Target, an ATP-cone domain-containing protein from Candidatus Lokiarchaeota: MFEEKIYDSLPEVHYKDKKSGIVKKDKFDPNRIYISLLKETELSEQDVEKITIDVFRFITSSNLKILTAPLIRELVSYTLSKFGFEIARLKNTRIGFPYKDLEEKFAESNDMDELKEFIYTGVIDEFKEVKKLIESSDNSN

Starting binder, an 88-residue minibinder of four helices: NALRRIIEEIAKRYPDSPIVQAFIASGYPKALGLYYIIARIKNLLELLKILPDRSEKMKMFIELVEEMIEELEELLEEVEEEERRRRR

Predicted complex (target, then binder):
Amino acid sequence: MFEEKIYDSLPEVHYKDKKSGIVKKDKFDPNRIYISLLKETELSEQDVEKITIDVFRFITSSNLKILTAPLIRELVSYTLSKFGFEIARLKNTRIGFPYKDLEEKFAESNDMDELKEFIYTGVIDEFKEVKKLIESSDNSN
Amino acid sequence: NALRRIIEEIAKRYPDSPIVQAFIASGYPKALGLYYIIARIKNLLELLKILPDRSEKMKMFIELVEEMIEELEELLEEVEEEERRRRR
Repeated sequence: MFEEKIYDSLPEVHYKDKKSGIVKKDKFDPNRIYISLLKETELSEQDVEKITIDVFRFITSSNLKILTAPLIRELVSYTLSKFGFEIARLKNTRIGFPYKDLEEKFAESNDMDELKEFIYTGVIDEFKEVKKLIESSDNSN
Repeated sequence: NALRRIIEEIAKRYPDSPIVQAFIASGYPKALGLYYIIARIKNLLELLKILPDRSEKMKMFIELVEEMIEELEELLEEVEEEERRRRR
């Protein structure tokens, strides 16, 4: 899909490894966007490709060196809106976990306290991840 | 600073994004995550309201999500007020 020389210039994606709890770094991989959209939305392969290419072009034309998964997802969401795919944008929204996980929890539980706690856990994890990125950026030159 | 530069670059491309505008309006690193999270939960609320489920369970869930947004907005106000006092 993308040439190897371009991959060497791609920004890093910082994320927290769920198994170890350690912040890890990886190169930006646009195929992850492609796969995620196919799994989480009802868009055609052709439309997913258009979104993925547009996000990739934005990232490679920018001076950005460090990305996070939430920021990439925000770019994807904005691109979905630009192309008029509003239902897909809403389904692609996360609060620390995929919307499908919330659907499953909602179907399983009638306890509003459990549902609130599930959402709060996702909110807290997202807030912690964004805070770590901000603090890391403030400490670097 | 790096996050500020990221927001500025995104704003050049997508100036109409409510999330981007909320990030720019924050000006404060602590508030940035709260703006982001609040916007995500508001998107969830929007989705829930257009789904066809009209059950009492869904109505209760929508009210719950609305309450969560209010709680987070109060926290955001506290964070923003703290930063203003710090600048004096």

The site on the target is mostly helical. It runs from Phe58, Leu71, Glu74 and Tyr78, past Arg89 to Ile95, to a largely hydrophobic stretch from Tyr99 to Phe127. All structures and outcomes here are model predictions, and experiments might show otherwise. Replacements are always in the binder, and the residues they contact are the target's.

Trial 1 combines Y14V, M58I and L64Y. Binder Tyr14 rests on target Phe58 and Tyr78, binder Met58 on Phe106, and binder Leu64 on Met112 and Lys116. Under this variant, interaction with the target is predicted to be disfavoured. No reliable placement emerges, leaving the cause unclear, and the starting design stays.

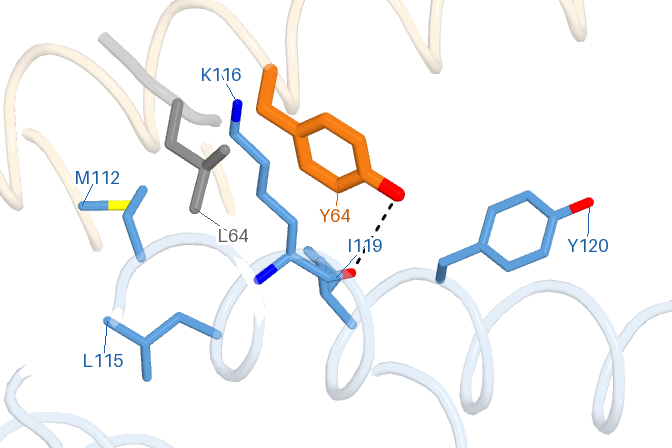
L64Y near target Met112, Lys116 and Ile119, with the old side chain gray, the new one orange and target residues blue. Dashes in these pictures mark polar contacts in a single prediction; the text goes by what most predictions agree on, which may be fewer bonds.

Trial 2 is K57A. Binder Lys57 lies against target Phe106 and Asn110, hydrogen bonding to Asn110 and the backbone of Phe106 and Ser109. The predicted hold is looser, and the replacement is dropped. The binder's position becomes uncertain, plausibly because alanine lacks the reach and the amino group for those bonds.

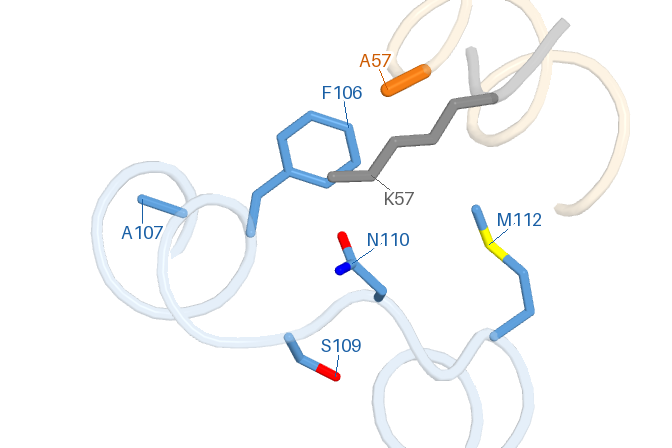
K57A near target Phe106, Ser109 and Asn110.

Trial 3 brings L32Q, M68W and E71R. Binder Leu32 has no stable contact, Met68 meets target Lys116, Ile119 and Tyr120, and Glu71 forms a salt bridge with Lys116. Relative to the best design so far, these weaken the modelled association and are discarded. No dependable complex appears. Arginine facing target Lys116 could be repelled, but its effect is not isolated.

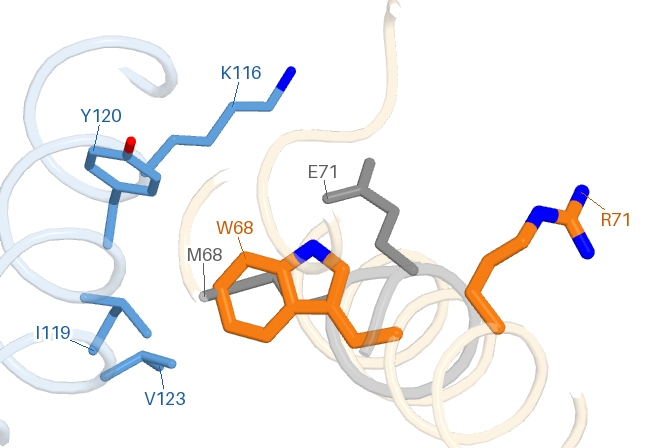
M68W and E71R near target Lys116, Ile119 and Tyr120.

Trial 4 is F23Y, where the binder's phenylalanine makes no lasting contact. Following it, the binder is predicted to bind more strongly, and Tyr23 is kept. The tyrosine only grazes target Ile134, while the first helix trades some contacts for others with target Leu64, Leu133 and Ser137. That resettling may matter more than the hydroxyl's own contacts.

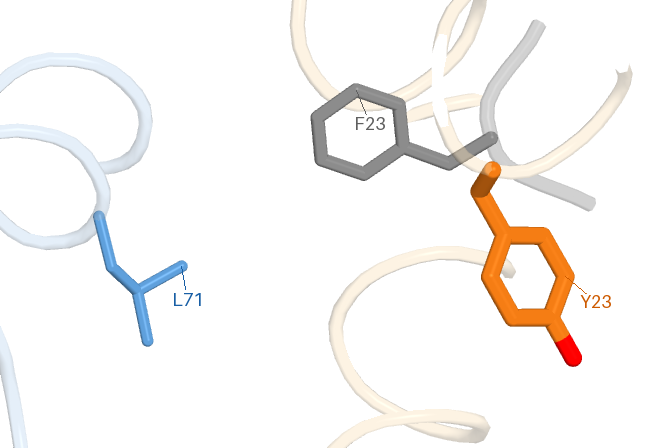
F23Y with target Leu71.

Trial 5 is R40K. Binder Arg40 now forms salt bridges with target Glu74 and Glu126, bonds to the Arg94 backbone, and touches Arg94, Ile95 and Val123. The replacement helps predicted binding and is carried forward. Lysine retains the salt bridges, backbone bond and Val123 contact. Its slimmer tip may fit more easily, though the contacts show no clear gain.

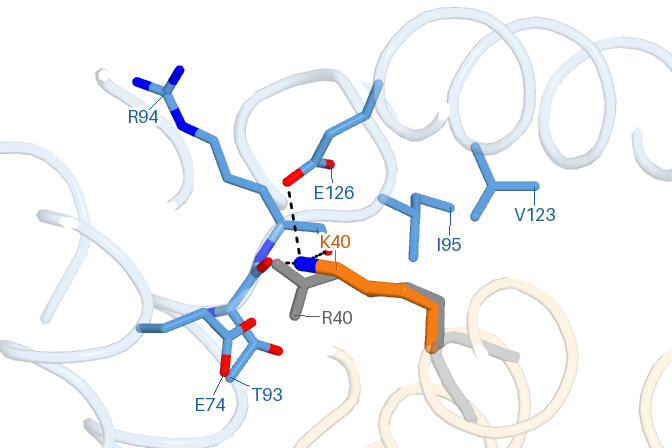
R40K near target Glu74, Arg94 and Glu126.

Trial 6, K40Q, replaces that lysine between target Glu74 and Glu126. Interaction is predicted to be strongly disfavoured, so lysine stays. Glutamine still bonds to the target's Arg94 backbone but loses the salt bridges and Val123. This acidic spot probably needs a positive charge.

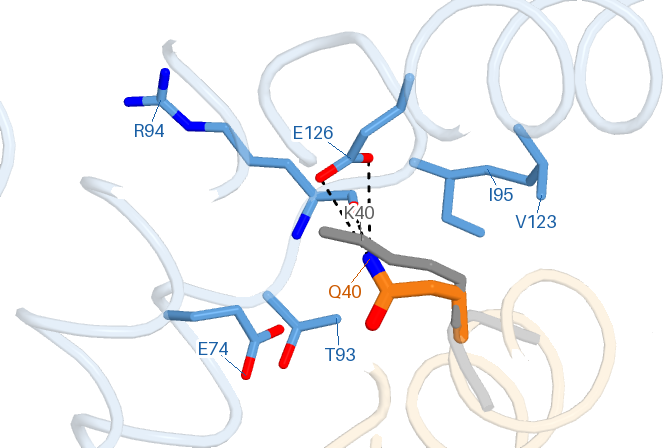
K40Q near target Glu74, Arg94 and Glu126.

Trial 7 joins Y14L, L32A and L72V. Binder Tyr14 now touches target Ser77 and hydrogen bonds to Arg89, Leu32 meets Phe127 and Ile134, and Leu72 meets Tyr120. The computed hold is tighter, and all three are kept. Binder Leu14 lies against target Ser77, Tyr78, Ser81 and Arg89, Ala32 brushes Phe127, and Val72 stays on Tyr120. Broader packing by the new leucine may help, though credit cannot be separated. The gain comes despite lost salt bridges from binder Lys40 to target Glu74 and binder Glu46 to target Arg89.

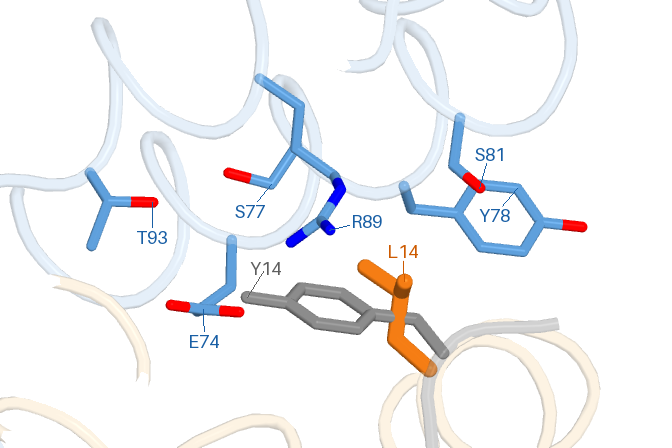
Y14L near target Ser77, Tyr78, Ser81 and Arg89.

Trial 8 makes R13Q, Q21L and V72T. Binder Arg13 lies along target Tyr78, Ser81 and Lys82, Gln21 has no regular partner, and Val72 touches Tyr120. The set strengthens the predicted association and is adopted. Binder Gln13 keeps those neighbours and adds hydrogen bonds to target Ser81, Thr72 bonds to Tyr120, and Leu21 stays out of contact. The new bonds, or less positive charge beside target Lys82, could explain it.

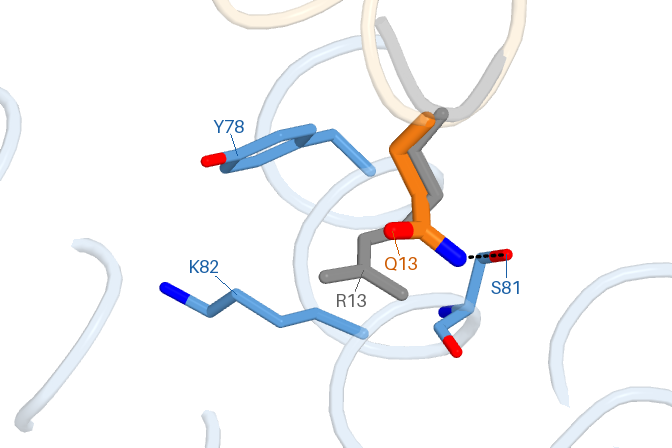
R13Q near target Tyr78, Ser81 and Lys82.

Trial 9 combines I19L, I24K and L51E. Binder Ile19 touches target Leu71, Glu74 and Val130, Ile24 has no consistent contact, and Leu51 meets Tyr99. The binder is now expected to bind more strongly, and all three are kept. Binder Leu19 retains only target Glu74, Lys24 finds no partner, and Glu51 sits near the like-charged Glu103, none of which explains the gain. It may be indirect, since binder Lys40 gains packing and a backbone bond at target Thr93, and binder Ile50 reaches target Ile87.

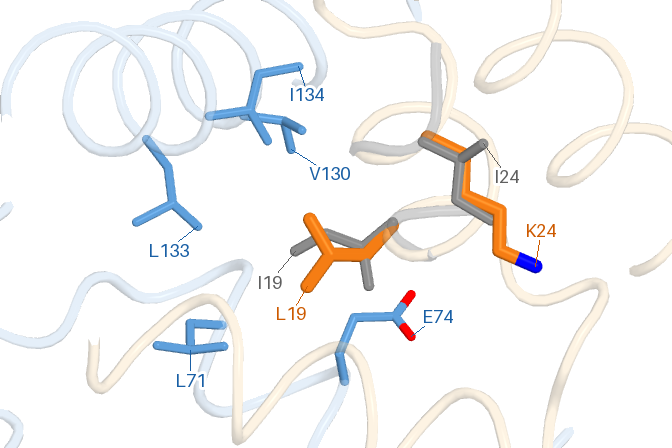
I19L and I24K near target Leu71, Glu74 and Val130.

Trial 10 is I41V, shortening a binder side chain that touches target Ile119 and Tyr120. Predicted binding hardly changes, and isoleucine stays. Valine only skims target Ile119, suggesting that this packing contributes little.

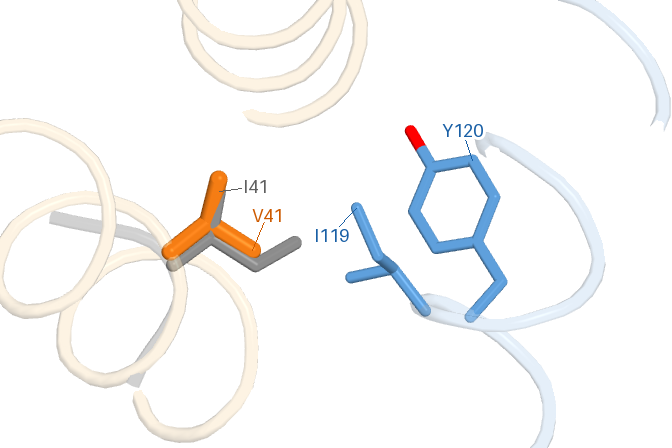
I41V near target Ile119 and Tyr120.

Trial 11 is F61Y. Binder Phe61 sits among target Leu102, Phe106, Met112, Leu115 and Ile119. Under this variant, modelled interaction is disfavoured, so phenylalanine remains. Tyrosine bonds to the target's Phe106 backbone but loses Leu102 and Ile119, and binder Lys57 loses packing too. The hydroxyl probably suits this greasy pocket poorly.

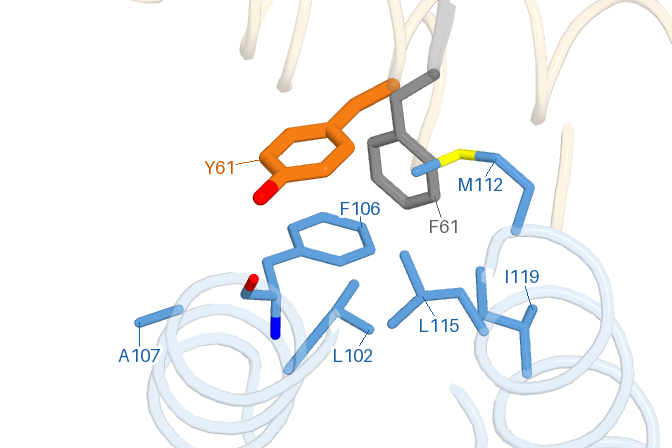
F61Y near target Leu102, Phe106, Met112 and Ile119.

Trial 12 brings L3T, N43D and L47K. Binder Leu3 touches target Leu71, Leu133 and Ser137, Asn43 touches Leu90 and Thr93, and Leu47 touches Leu90, Lys91 and Tyr99. The predicted hold is looser, and the set is dropped. Binder Thr3 loses target Leu71 and Asp43 loses Leu90, while Lys47 adds bonds to the Lys91 and Thr93 backbone. Lost hydrophobic packing may outweigh those bonds, but no single replacement can be blamed.

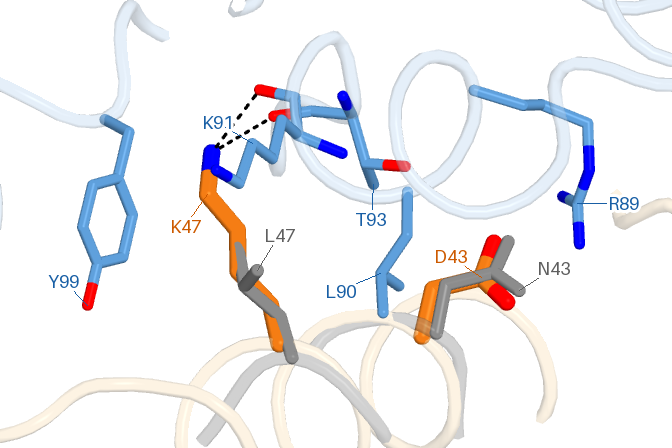
L47K and N43D near target Leu90, Lys91, Thr93 and Tyr99.

Trial 13 is L44F. Binder Leu44 nestles among target Ile95, Tyr99, Leu102 and Ile119. The replacement greatly weakens the computed association and is discarded. Phenylalanine loses target Ile95, and packing slips at binder Lys40 and Ile50. The ring is probably too bulky for this space.

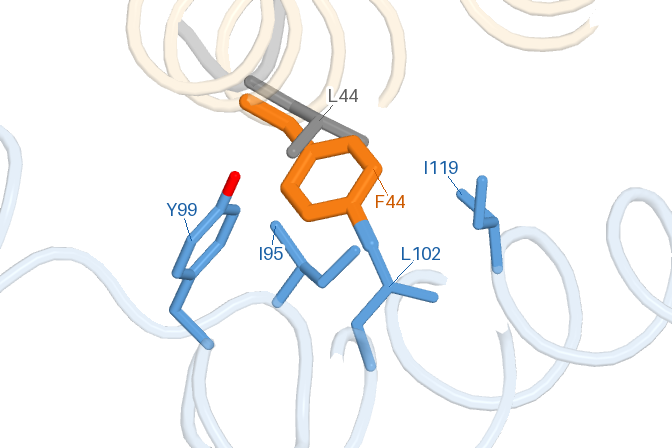
L44F near target Ile95, Tyr99, Leu102 and Ile119.

Trial 14 joins I37L, K40H and M68E. Binder Ile37 touches target Tyr120 and Val123, Lys40 engages Thr93, Arg94, Val123 and Glu126, and Met68 lies on Lys116, Ile119 and Tyr120. The binder is predicted to bind far more weakly, and none is kept. Binder Leu37 holds the same contacts, but His40 loses the salt bridge to target Glu126. Binder Glu68 gives up target Ile119 and pairs with Lys116, which binder Glu71 loses. Histidine is mostly uncharged, so the result echoes K40Q, though the other replacements may contribute.

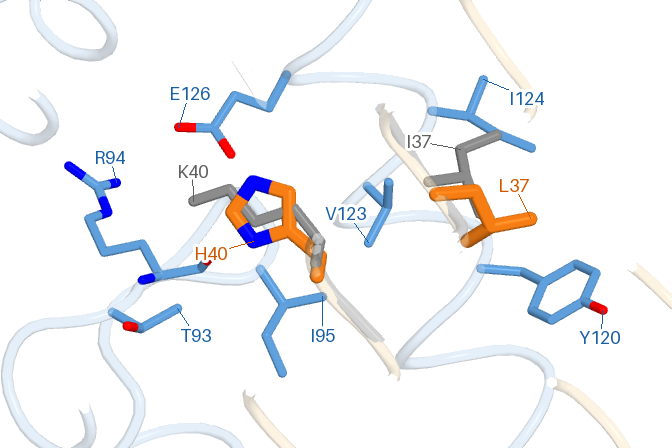
K40H and I37L near target Arg94, Tyr120, Val123 and Glu126.

Trial 15, L44A, returns to the binder leucine among target Ile95, Tyr99, Leu102 and Ile119. Predicted binding is about the same, and leucine stays. Alanine reaches only target Ile95. Together with L44F, this suggests that overfilling the space costs much more than underfilling it.

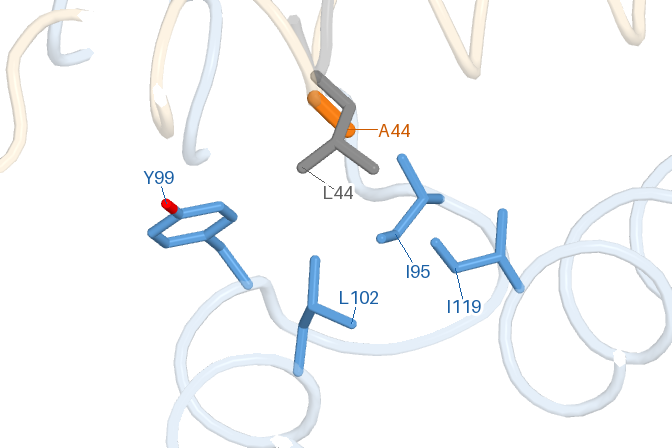
L44A near target Ile95, Tyr99, Leu102 and Ile119.

Trial 16 is E9V, where binder Glu9 rests on target Phe58. Modelled interaction is essentially unaffected, so glutamate remains. Valine adds target Tyr78, perhaps offset by binder Gln13 losing its bond to the target's Ser81 backbone.

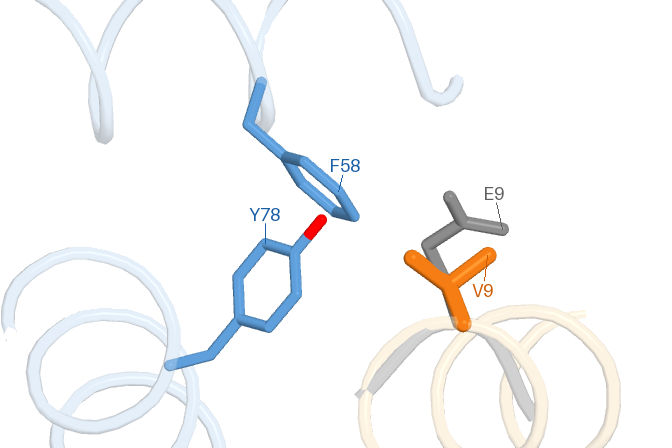
E9V near target Phe58 and Tyr78.

Trial 17 is I50L, at the binder's contact with target Ile87. The predicted hold is neither noticeably tighter nor looser, and isoleucine stays. Leucine makes the same contact, so branching seems unimportant here.

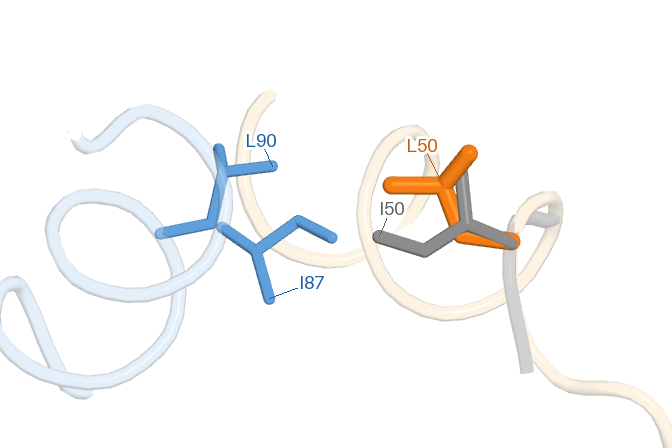
I50L near target Ile87 and Leu90.

Trial 18 is E51M, replacing the binder glutamate close to target Glu103. It leaves the computed association much as it was and is not adopted. Methionine removes the like-charge pairing and lightly touches target Lys91 and Tyr99, suggesting that the repulsion costs little.

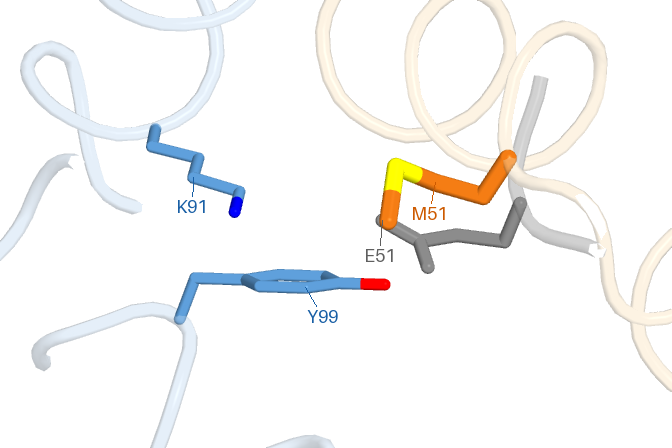
E51M near target Lys91 and Tyr99.

The best design overall comes from trial 9 and is predicted to bind far better than the start, with a confidently modelled interface. It carries R13Q, Y14L, I19L, Q21L, F23Y, I24K, L32A, R40K, L51E and L72T.

Final binder: NALRRIIEEIAKQLPDSPLVLAYKASGYPKAAGLYYIIAKIKNLLELLKIEPDRSEKMKMFIELVEEMIEETEELLEEVEEEERRRRR

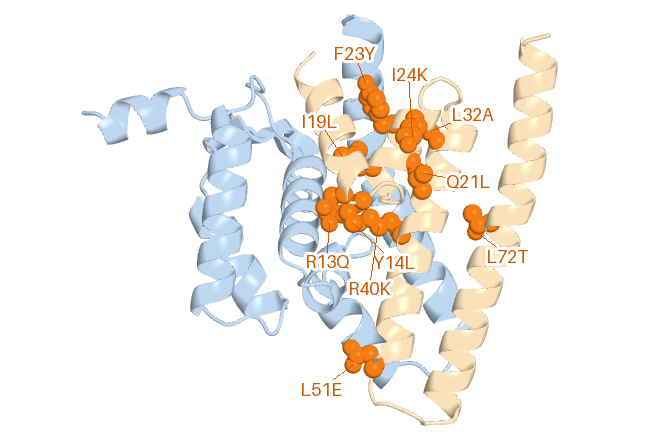
The final complex, with the target pale blue, the binder pale orange and side chains that differ from the start as orange spheres.

For this target, the predictions favour a positive charge at binder position 40, lysine ahead of arginine, reaching target Glu126 and the backbone of Thr93 and Arg94. They favour binder Lys57 against the target's Phe106 to Asn110 stretch, phenylalanine at 61 in the adjoining hydrophobic pocket, and a side chain no bulkier than leucine at 44. Binder Tyr23 also helps in the models, perhaps indirectly.

Support for binder Gln13 and Leu14 near target Tyr78 and Ser81, and for binder Thr72 at target Tyr120, comes only from combined replacements. The same caution applies to keeping binder Leu3, Leu47, Leu64 and Met68 hydrophobic and Glu71 acidic. Binder positions 9, 41, 50 and 51 tolerate the alternatives tried. The predictions most clearly argue against losing the charge at binder position 40, putting an aromatic ring at 44, trimming 57 to alanine or adding a hydroxyl at 61.